How can a protein grip a surface that mixes oily side chains with positive charge? That is the problem posed by this site on a bacterial DUF192 domain-containing protein. A helical stretch presents phenylalanine, valine and glycine alongside arginines, while nearby loops add methionine and more aromatic rings. A binder has to shield the nonpolar groups from water without leaving the charged and polar ones stranded.

The target sequence is: MKMLRITNHTRHTTLAEACEQARSFVARGRGLMGRTDLAPGAGMLIDPCSSIHTFFMRFPIDVVFINRAHQVVGLHTAMPPGRPYAGARGARAVIELPAGVIAASRTQIGDQLELDAA

The starting design, a 92-residue minibinder, is: NEDEDEPGAELFPDEDFRELRELLKKFLDNAEKYGKRFAMFYYGLYKVFIKMAKTREDRKRVKKTFIEAIEEHLEENGEYKQARKVLEKVKQ

The predicted pose of the binder on its target:
Amino acid sequence: MKMLRITNHTRHTTLAEACEQARSFVARGRGLMGRTDLAPGAGMLIDPCSSIHTFFMRFPIDVVFINRAHQVVGLHTAMPPGRPYAGARGARAVIELPAGVIAASRTQIGDQLELDAA
Amino acid sequence: NEDEDEPGAELFPDEDFRELRELLKKFLDNAEKYGKRFAMFYYGLYKVFIKMAKTREDRKRVKKTFIEAIEEHLEENGEYKQARKVLEKVKQ
């Protein structure tokens, strides 16, 4: 319903133009399960969440872990389907993005992200 | 620790469990698509929701919801090995 625009303030780049939010119990547990793709500019913020697994997924994704201050604390590029677990110490939320977005945005550990209404 | 509540944790509302039951019904309605992987997927989903539940009461209720959904599925569709197997794992 309410979409987010996610930008990397440190790099002056964009991670997502229309990022979905998964905040309810069921939405956070469901994540991207059942989806066949994730369109360019799309994404999903799962909050709160400190770990994910991709064994329900049908396509690879980029994964960005952020803390409460929205600083990047963990990164996984092109995480393939069927992985049992990934987490990051200090993570408050997870951003799931199309594969390639981390590289294109030059996002690195420690970068400051901004989350705004789209 | 499944026997402890996290400090300040609140119970999930009844609506959350109704939504969970609906999600599980949709998953189970598609059980044939998962074939032999069905048990792994259902139990994996169970572990996700158990980890999210921060109180003993919510964990009990998550467990009950998963058990009831698959028991209803078996009653409607008949017994098969994968569904019985995962039911037994969740009950442990």

Every structure and effect described here is a prediction, and none rests on a binding measurement.

In the starting design, the binder's Phe12, in a loop, and Asp16 and Leu20, in helix 1, gather around target Phe25. Binder helix 2 spans the site, from target Phe55 and Phe56 across to Phe25, Arg28 and Gly29. Each mutant is made from the running best and compared with it, beginning with the starting design.

## Mutant 1

What happens when Asp16Leu in binder helix 1 is combined with Val48His and Phe49Val in helix 2?

Predicted affinity falls sharply, and the starting design stays. Originally, Asp16 touches target Phe25, Val48 lies against target Gly29 and His53, and Phe49 covers target Phe25, Val26 and Gly29. The mutant cannot be placed reliably on the target. Removing a large ring and putting a polar one beside the gap plausibly spoils the nonpolar fit, though the three effects cannot be separated.

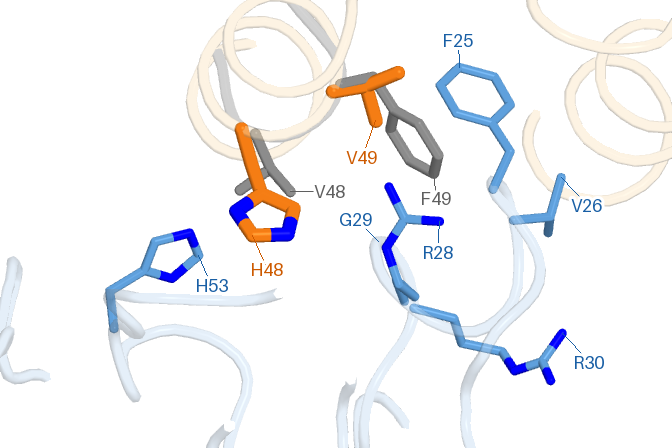
Val48His and Phe49Val are overlaid on the earlier pose near target Phe25, Val26, Gly29 and His53, with old side chains gray, new ones orange and target residues blue. These views use one predicted model apiece and draw its polar contacts as dashes; a bond that most other predictions lack is treated as absent in the text.

## Mutant 2

How does Arg21Ser, in binder helix 1, affect the design?

Predicted affinity is essentially unchanged, and the substitution is not kept. Neither the long, charged arginine nor the small serine makes lasting contact with the target, which probably explains the indifference.

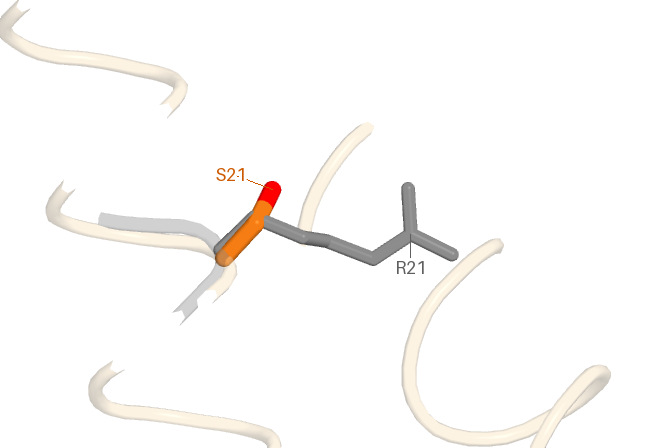
Arg21Ser is shown with no target residue close enough to draw.

## Mutant 3

What does Met52Tyr do in binder helix 2?

This mutant is less likely to bind, by the model, so methionine stays. Met52 rests against target Phe25, Arg28 and Gly29, whereas the tyrosine version has no dependable binding position. A flexible methionine may follow the contour of the target helix in a way that a rigid ring cannot.

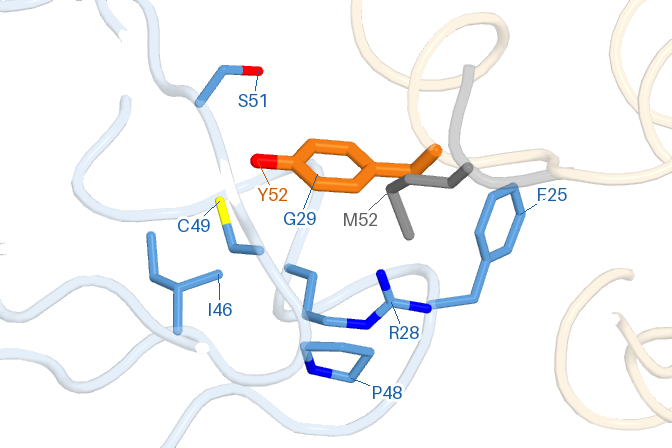
Met52Tyr is shown with target residues including Phe25, Arg28, Gly29 and Cys49.

## Mutant 4

How does the design fare with Phe41Gln in binder helix 2?

Predicted affinity increases, and this mutant becomes the running best. Like the phenylalanine, Gln41 lies against target Phe55 and Phe56, but it also forms a hydrogen bond to the backbone of Phe56. Its amide seems to satisfy a polar group amid the rings, something phenylalanine cannot do. Elsewhere, binder Glu19 gains a salt bridge with target Arg30 and binder Phe27 meets target Met33 and Gly34, while binder Leu23 leaves target Val26.

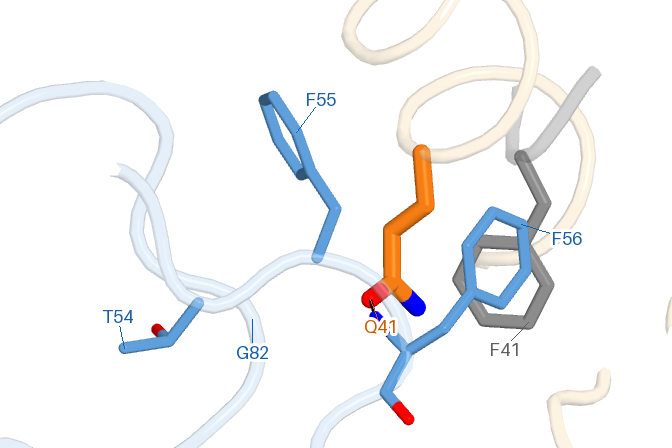
Phe41Gln is shown beside target Thr54, Phe55, Phe56 and Gly82.

## Mutant 5

What follows from Tyr34Asn, in the loop between binder helices 1 and 2?

The change is computed to be roughly neutral and is not carried forward. Tyr34 leans on target Phe56, while the shorter asparagine has no stable partner. Binder Phe27 also loses target Gly34, and binder Lys33 no longer sits near the similarly charged target Arg58. Lost packing and relieved repulsion may cancel, or both may matter little.

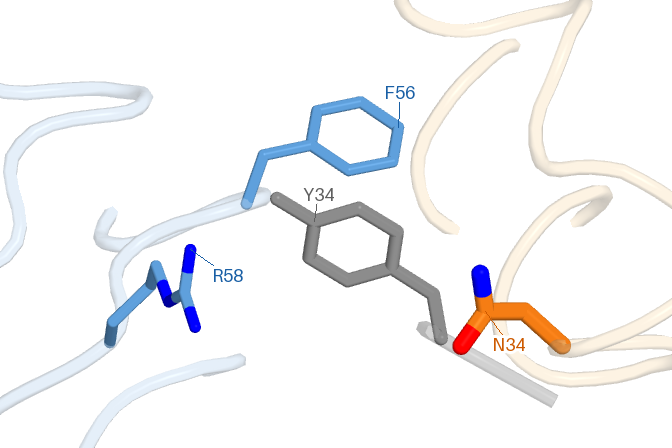
Tyr34Asn is shown with target Phe56 and Arg58.

## Mutant 6

What is the joint effect of Leu20Pro, Phe49Tyr and Val62Ala, in binder helices 1, 2 and 3 respectively?

The mutant is far inferior by the score and is set aside. All three original residues touch target Phe25, with Phe49 also reaching target Val26 and Gly29, and afterward no trustworthy arrangement of the complex emerges. Proline can disrupt a helix, tyrosine brings a hydroxyl that is costly to bury, and alanine leaves space unfilled. Any of these could contribute.

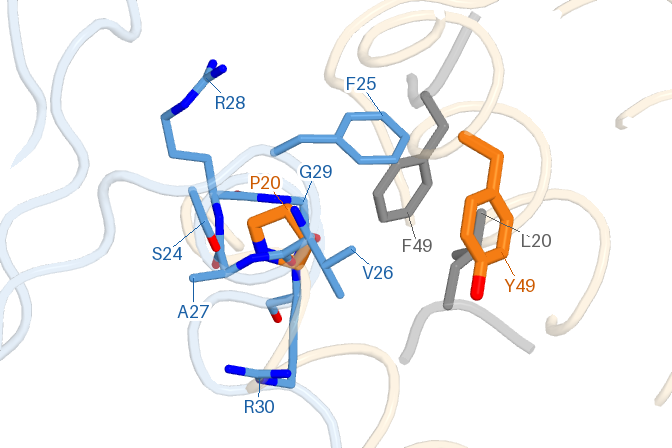
Phe49Tyr and Leu20Pro are laid onto the earlier pose beside target residues Ser24 through Arg30.

## Mutant 7

How does Phe12Leu, in the loop before binder helix 1, compare with the running best?

Predicted affinity rises greatly, and Leu12 joins Gln41 in the new running best. Both the old and new side chains contact target Phe25, and the salt bridge from binder Glu19 to target Arg30 disappears. These contacts do not explain the gain. Perhaps the smaller leucine fits more easily among the binder residues crowding around that ring.

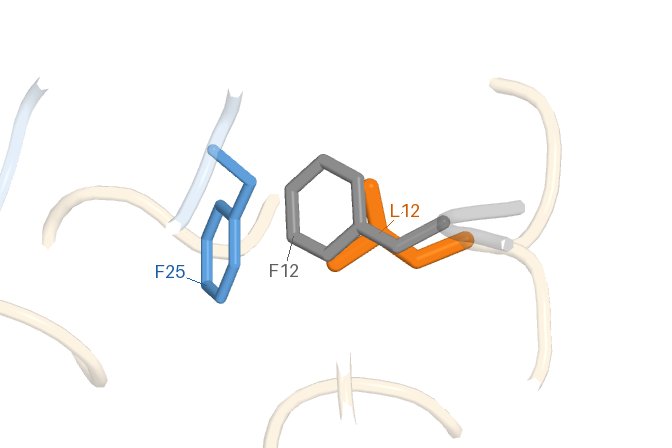
Phe12Leu is shown next to target Phe25.

## Mutant 8

What comes of reversing a charge in binder helix 1 with Lys26Glu?

Predicted affinity holds about level, so lysine stays. Lys26 has no regular target partner, whereas Glu26 forms a salt bridge with target Arg30. Binder Leu23 and Lys51 also gain contact with target Val26 and Tyr85, respectively. The new ion pair may only repay the cost of drawing its charges away from water.

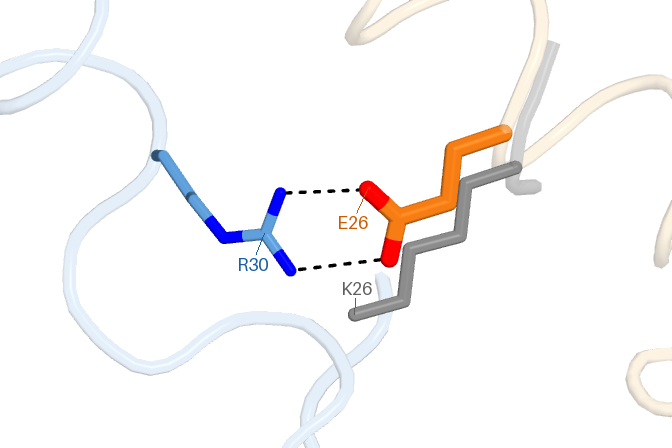
Lys26Glu is shown with target Arg30.

## Mutant 9

How does the design respond to Arg37Gln in binder helix 2?

By the model, it is about as likely to bind as before, and the running best stands. Arg37 only grazes target Gly82, and the neutral glutamine makes no persistent contact, so there is apparently little to lose here.

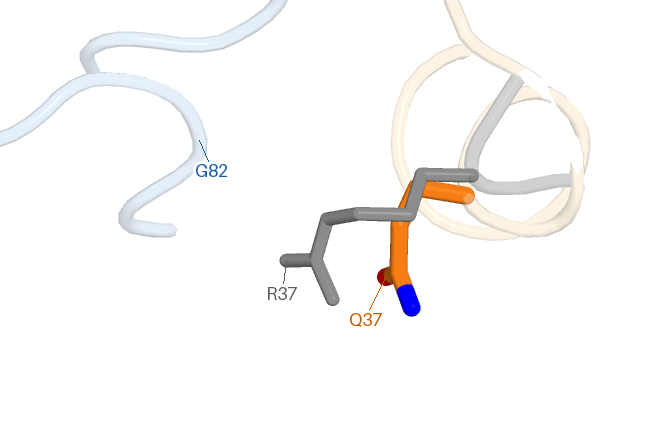
Arg37Gln is shown near target Gly82.

## Mutant 10

What happens with Leu23Trp in binder helix 1 plus Tyr42Phe and Gly44Tyr in helix 2?

Predicted affinity decreases, and none of the three is kept. Leu23 touches target Arg30, while Trp23 extends to target Val26 and Met33 too. Tyr44 presses on target Phe55, which glycine only skims, and position 42 stays at the fringe of target Phe56. Binder Leu20 gains target Val26, but binder Phe27 and Leu45 lose target Gly34 and Phe56, respectively. The added bulk may make its contacts at the expense of the existing fit.

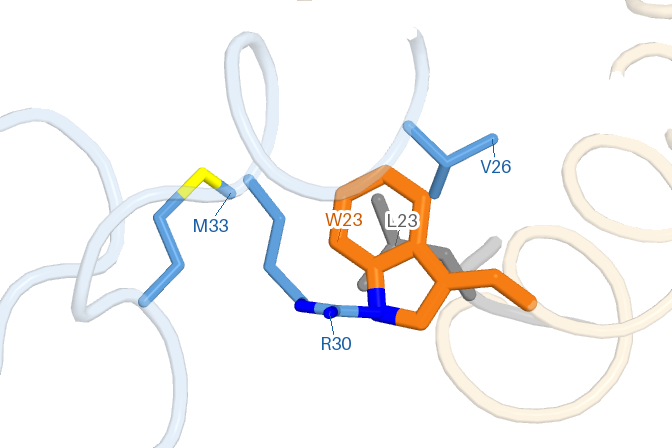
Leu23Trp is shown with target Val26, Arg30 and Met33.

## Mutant 11

What is the effect of Met52Trp in binder helix 2?

The substitution is computed to be unfavorable and is dropped. Tryptophan keeps methionine's contacts with target Arg28 and Gly29, but trades target Phe25 for Cys49. Taken with Met52Tyr, this suggests that the space suits a slender, adaptable chain better than a broad ring.

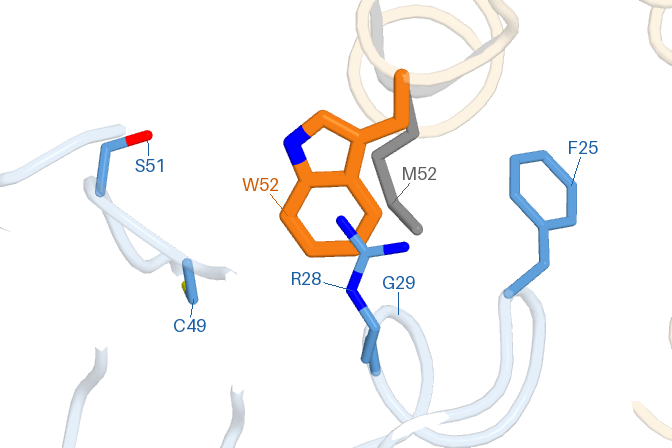
Met52Trp is shown among target Phe25, Arg28, Gly29, Cys49 and Ser51.

## Mutant 12

Where does Tyr42Leu, in binder helix 2, leave the design?

It is about equal by the score, so the running best is retained. Leucine settles against target Phe56, which tyrosine merely brushes, but this closer nonpolar contact seems to be worth little by itself.

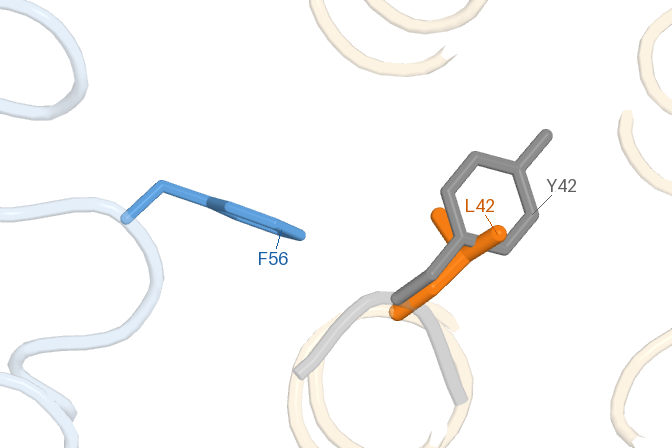
Tyr42Leu is shown beside target Phe56.

## Mutant 13

What if Tyr42Leu comes together with Phe27Val in binder helix 1 and Tyr34Arg in the following loop?

The combination is superior by the score, and all three enter the running best. Val27 keeps the phenylalanine's contact with target Phe56 but gives up target Met33 and Gly34. Arg34 loses the tyrosine's hold on target Phe56, and Leu42, like Tyr42, hardly reaches that ring. Meanwhile, binder Leu23 regains target Val26, and binder Lys33 is no longer near target Arg58.

Easier packing and reduced repulsion could both help. Tyr42Leu alone is neutral, which points to the other substitutions or to their combination with it, but none can be singled out.

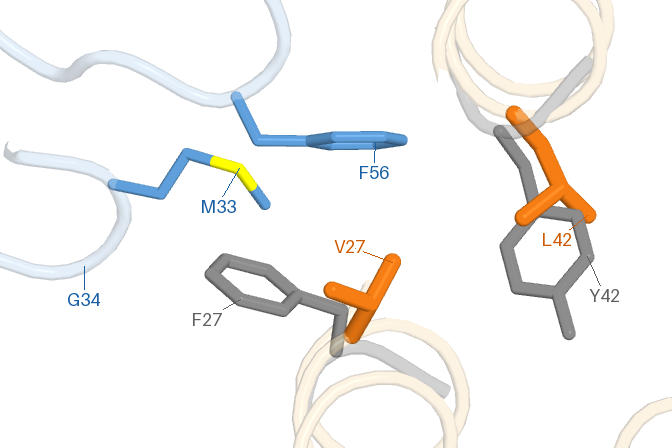
Phe27Val and Tyr42Leu are shown with target Met33, Gly34 and Phe56.

## Mutant 14

How do Leu12Ser in the binder's early loop and Gly44Val and Lys51Tyr in helix 2 act together?

Predicted affinity falls steeply, leaving the running best in place. Ser12 loses leucine's contact with target Phe25. Val44 meets target Phe55 more fully than glycine does, and position 51 swaps a faint touch on target Tyr85 for faint ones on Ser50 and Ser51. Binder Gln41 loses its backbone hydrogen bond, and binder Val48 and Ala53 part from target Phe55 and Phe25, respectively. Serine may uncover one aromatic patch while valine pushes the helix off the other, though neither effect is isolated.

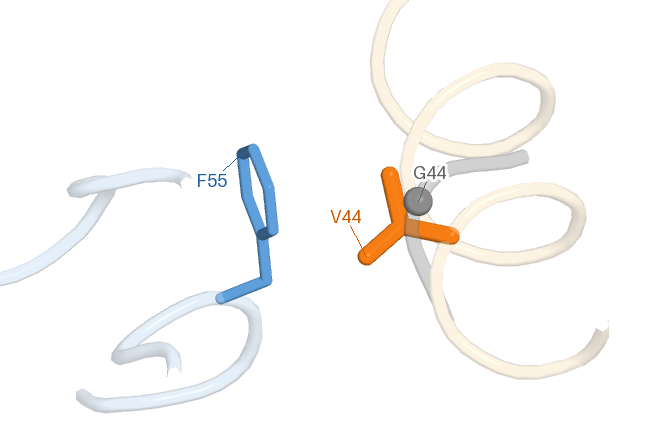
Gly44Val is shown against target Phe55.

## Mutant 15

What does Leu23Lys do in binder helix 1?

The model makes this mutant much less likely to bind, so leucine stays. Leu23 contacts target Val26 and Arg30. Lysine still lies along the arginine, but loses the valine and brings two positive charges together. Repulsion and poorer nonpolar cover are the likely causes, and a new contact between binder Val27 and target Met33 does not compensate.

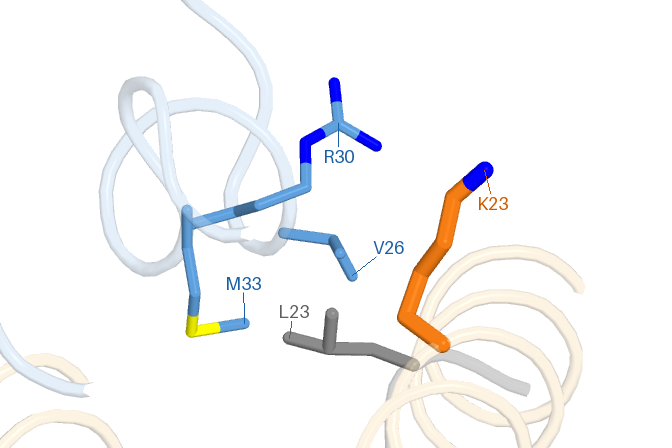
Leu23Lys is shown with target Val26, Arg30 and Met33.

## Mutant 16

What results from Asp16Arg in binder helix 1 with Gln41Leu and Met52Asp in helix 2?

The set is computed to be strongly unfavorable and is not adopted. Asp16 rests on target Phe25, while Arg16 only skims that ring and target Val26. Leu41 still contacts target Phe55 and Phe56 but cannot make glutamine's hydrogen bond. Asp52 keeps target Phe25 and forms a salt bridge with target Arg28, yet loses target Gly29. The ion pair apparently cannot offset the combined losses.

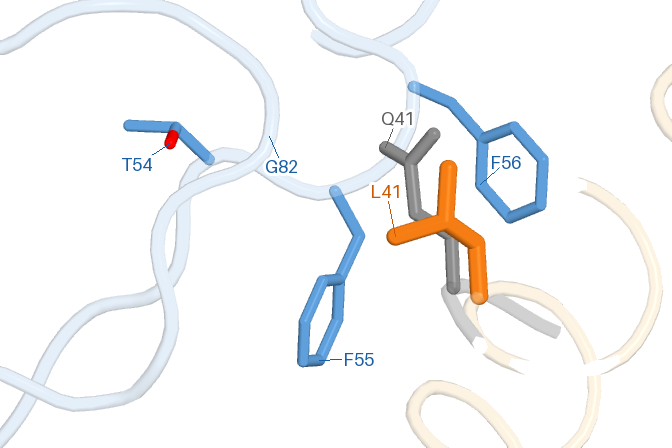
Gln41Leu is shown with target Thr54, Phe55, Phe56 and Gly82.

## Mutant 17

How does Asp16Lys in binder helix 1 fare alongside Gln41Leu and Val48Glu in helix 2?

Predicted affinity decreases greatly, and the running best is unchanged. Beforehand, Asp16 touches target Phe25, Gln41 bonds to the backbone of target Phe56, and Val48 sits against target His53 and Phe55. The mutant's placement is too uncertain to assign contacts. Losing the amide and putting a charge at a packed position are plausible causes, although the reversal at position 16 may also count.

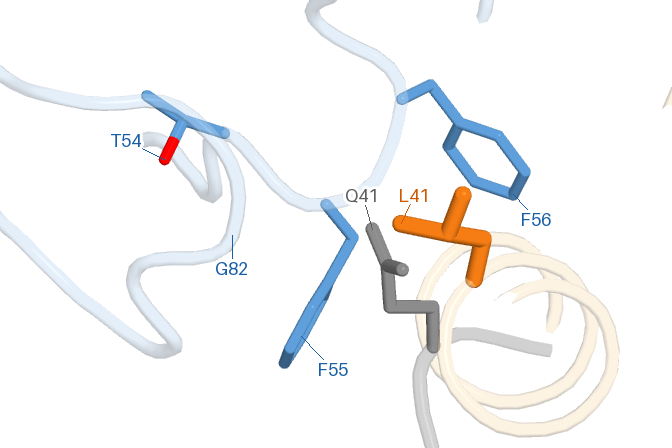
Gln41Leu is shown in this mutant near target Thr54, Phe55, Phe56 and Gly82.

## What the target asks of a binder

The overall best is mutant 13, which carries Phe12Leu, Phe27Val, Tyr34Arg, Phe41Gln and Tyr42Leu. It is far superior to the start by the score, and its interface is predicted with confidence.

Its sequence is: NEDEDEPGAELLPDEDFRELRELLKKVLDNAEKRGKRFAMQLYGLYKVFIKMAKTREDRKRVKKTFIEAIEEHLEENGEYKQARKVLEKVKQ

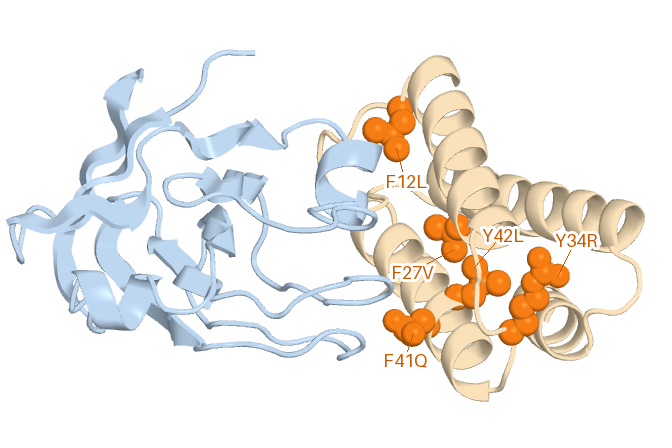
The final complex is shown with the target pale blue, the binder pale orange and side chains that differ from the start as orange spheres.

The predictions favor a close, mostly nonpolar fit around two aromatic patches. Target Phe25 is surrounded by binder Leu12, Asp16, Phe49, Met52, Ala53 and Val62. Here, single substitutions support leucine over phenylalanine at position 12 and flexible methionine over large rings at 52. Nearby, uncharged Leu23 on the binder suits target Val26 and Arg30.

Target Phe55 and Phe56 are covered by binder Val27, Phe38, Gln41, Leu45 and Val48. At position 41 the predictions prefer glutamine, which both lies against the rings and hydrogen-bonds to the target backbone. The case for keeping the binder's tiny Gly44, nonpolar Val48 and aromatic Phe49 is less direct, since these change only in combinations.

The predictions argue against positive charge at binder position 23 and aromatic bulk at 52, and more tentatively against proline in helix 1 or polar replacements at 12, 48 and 52. They give no clear reward for extra salt bridges or for added contact as such, favoring instead side chains whose size and polarity match the surface they cover.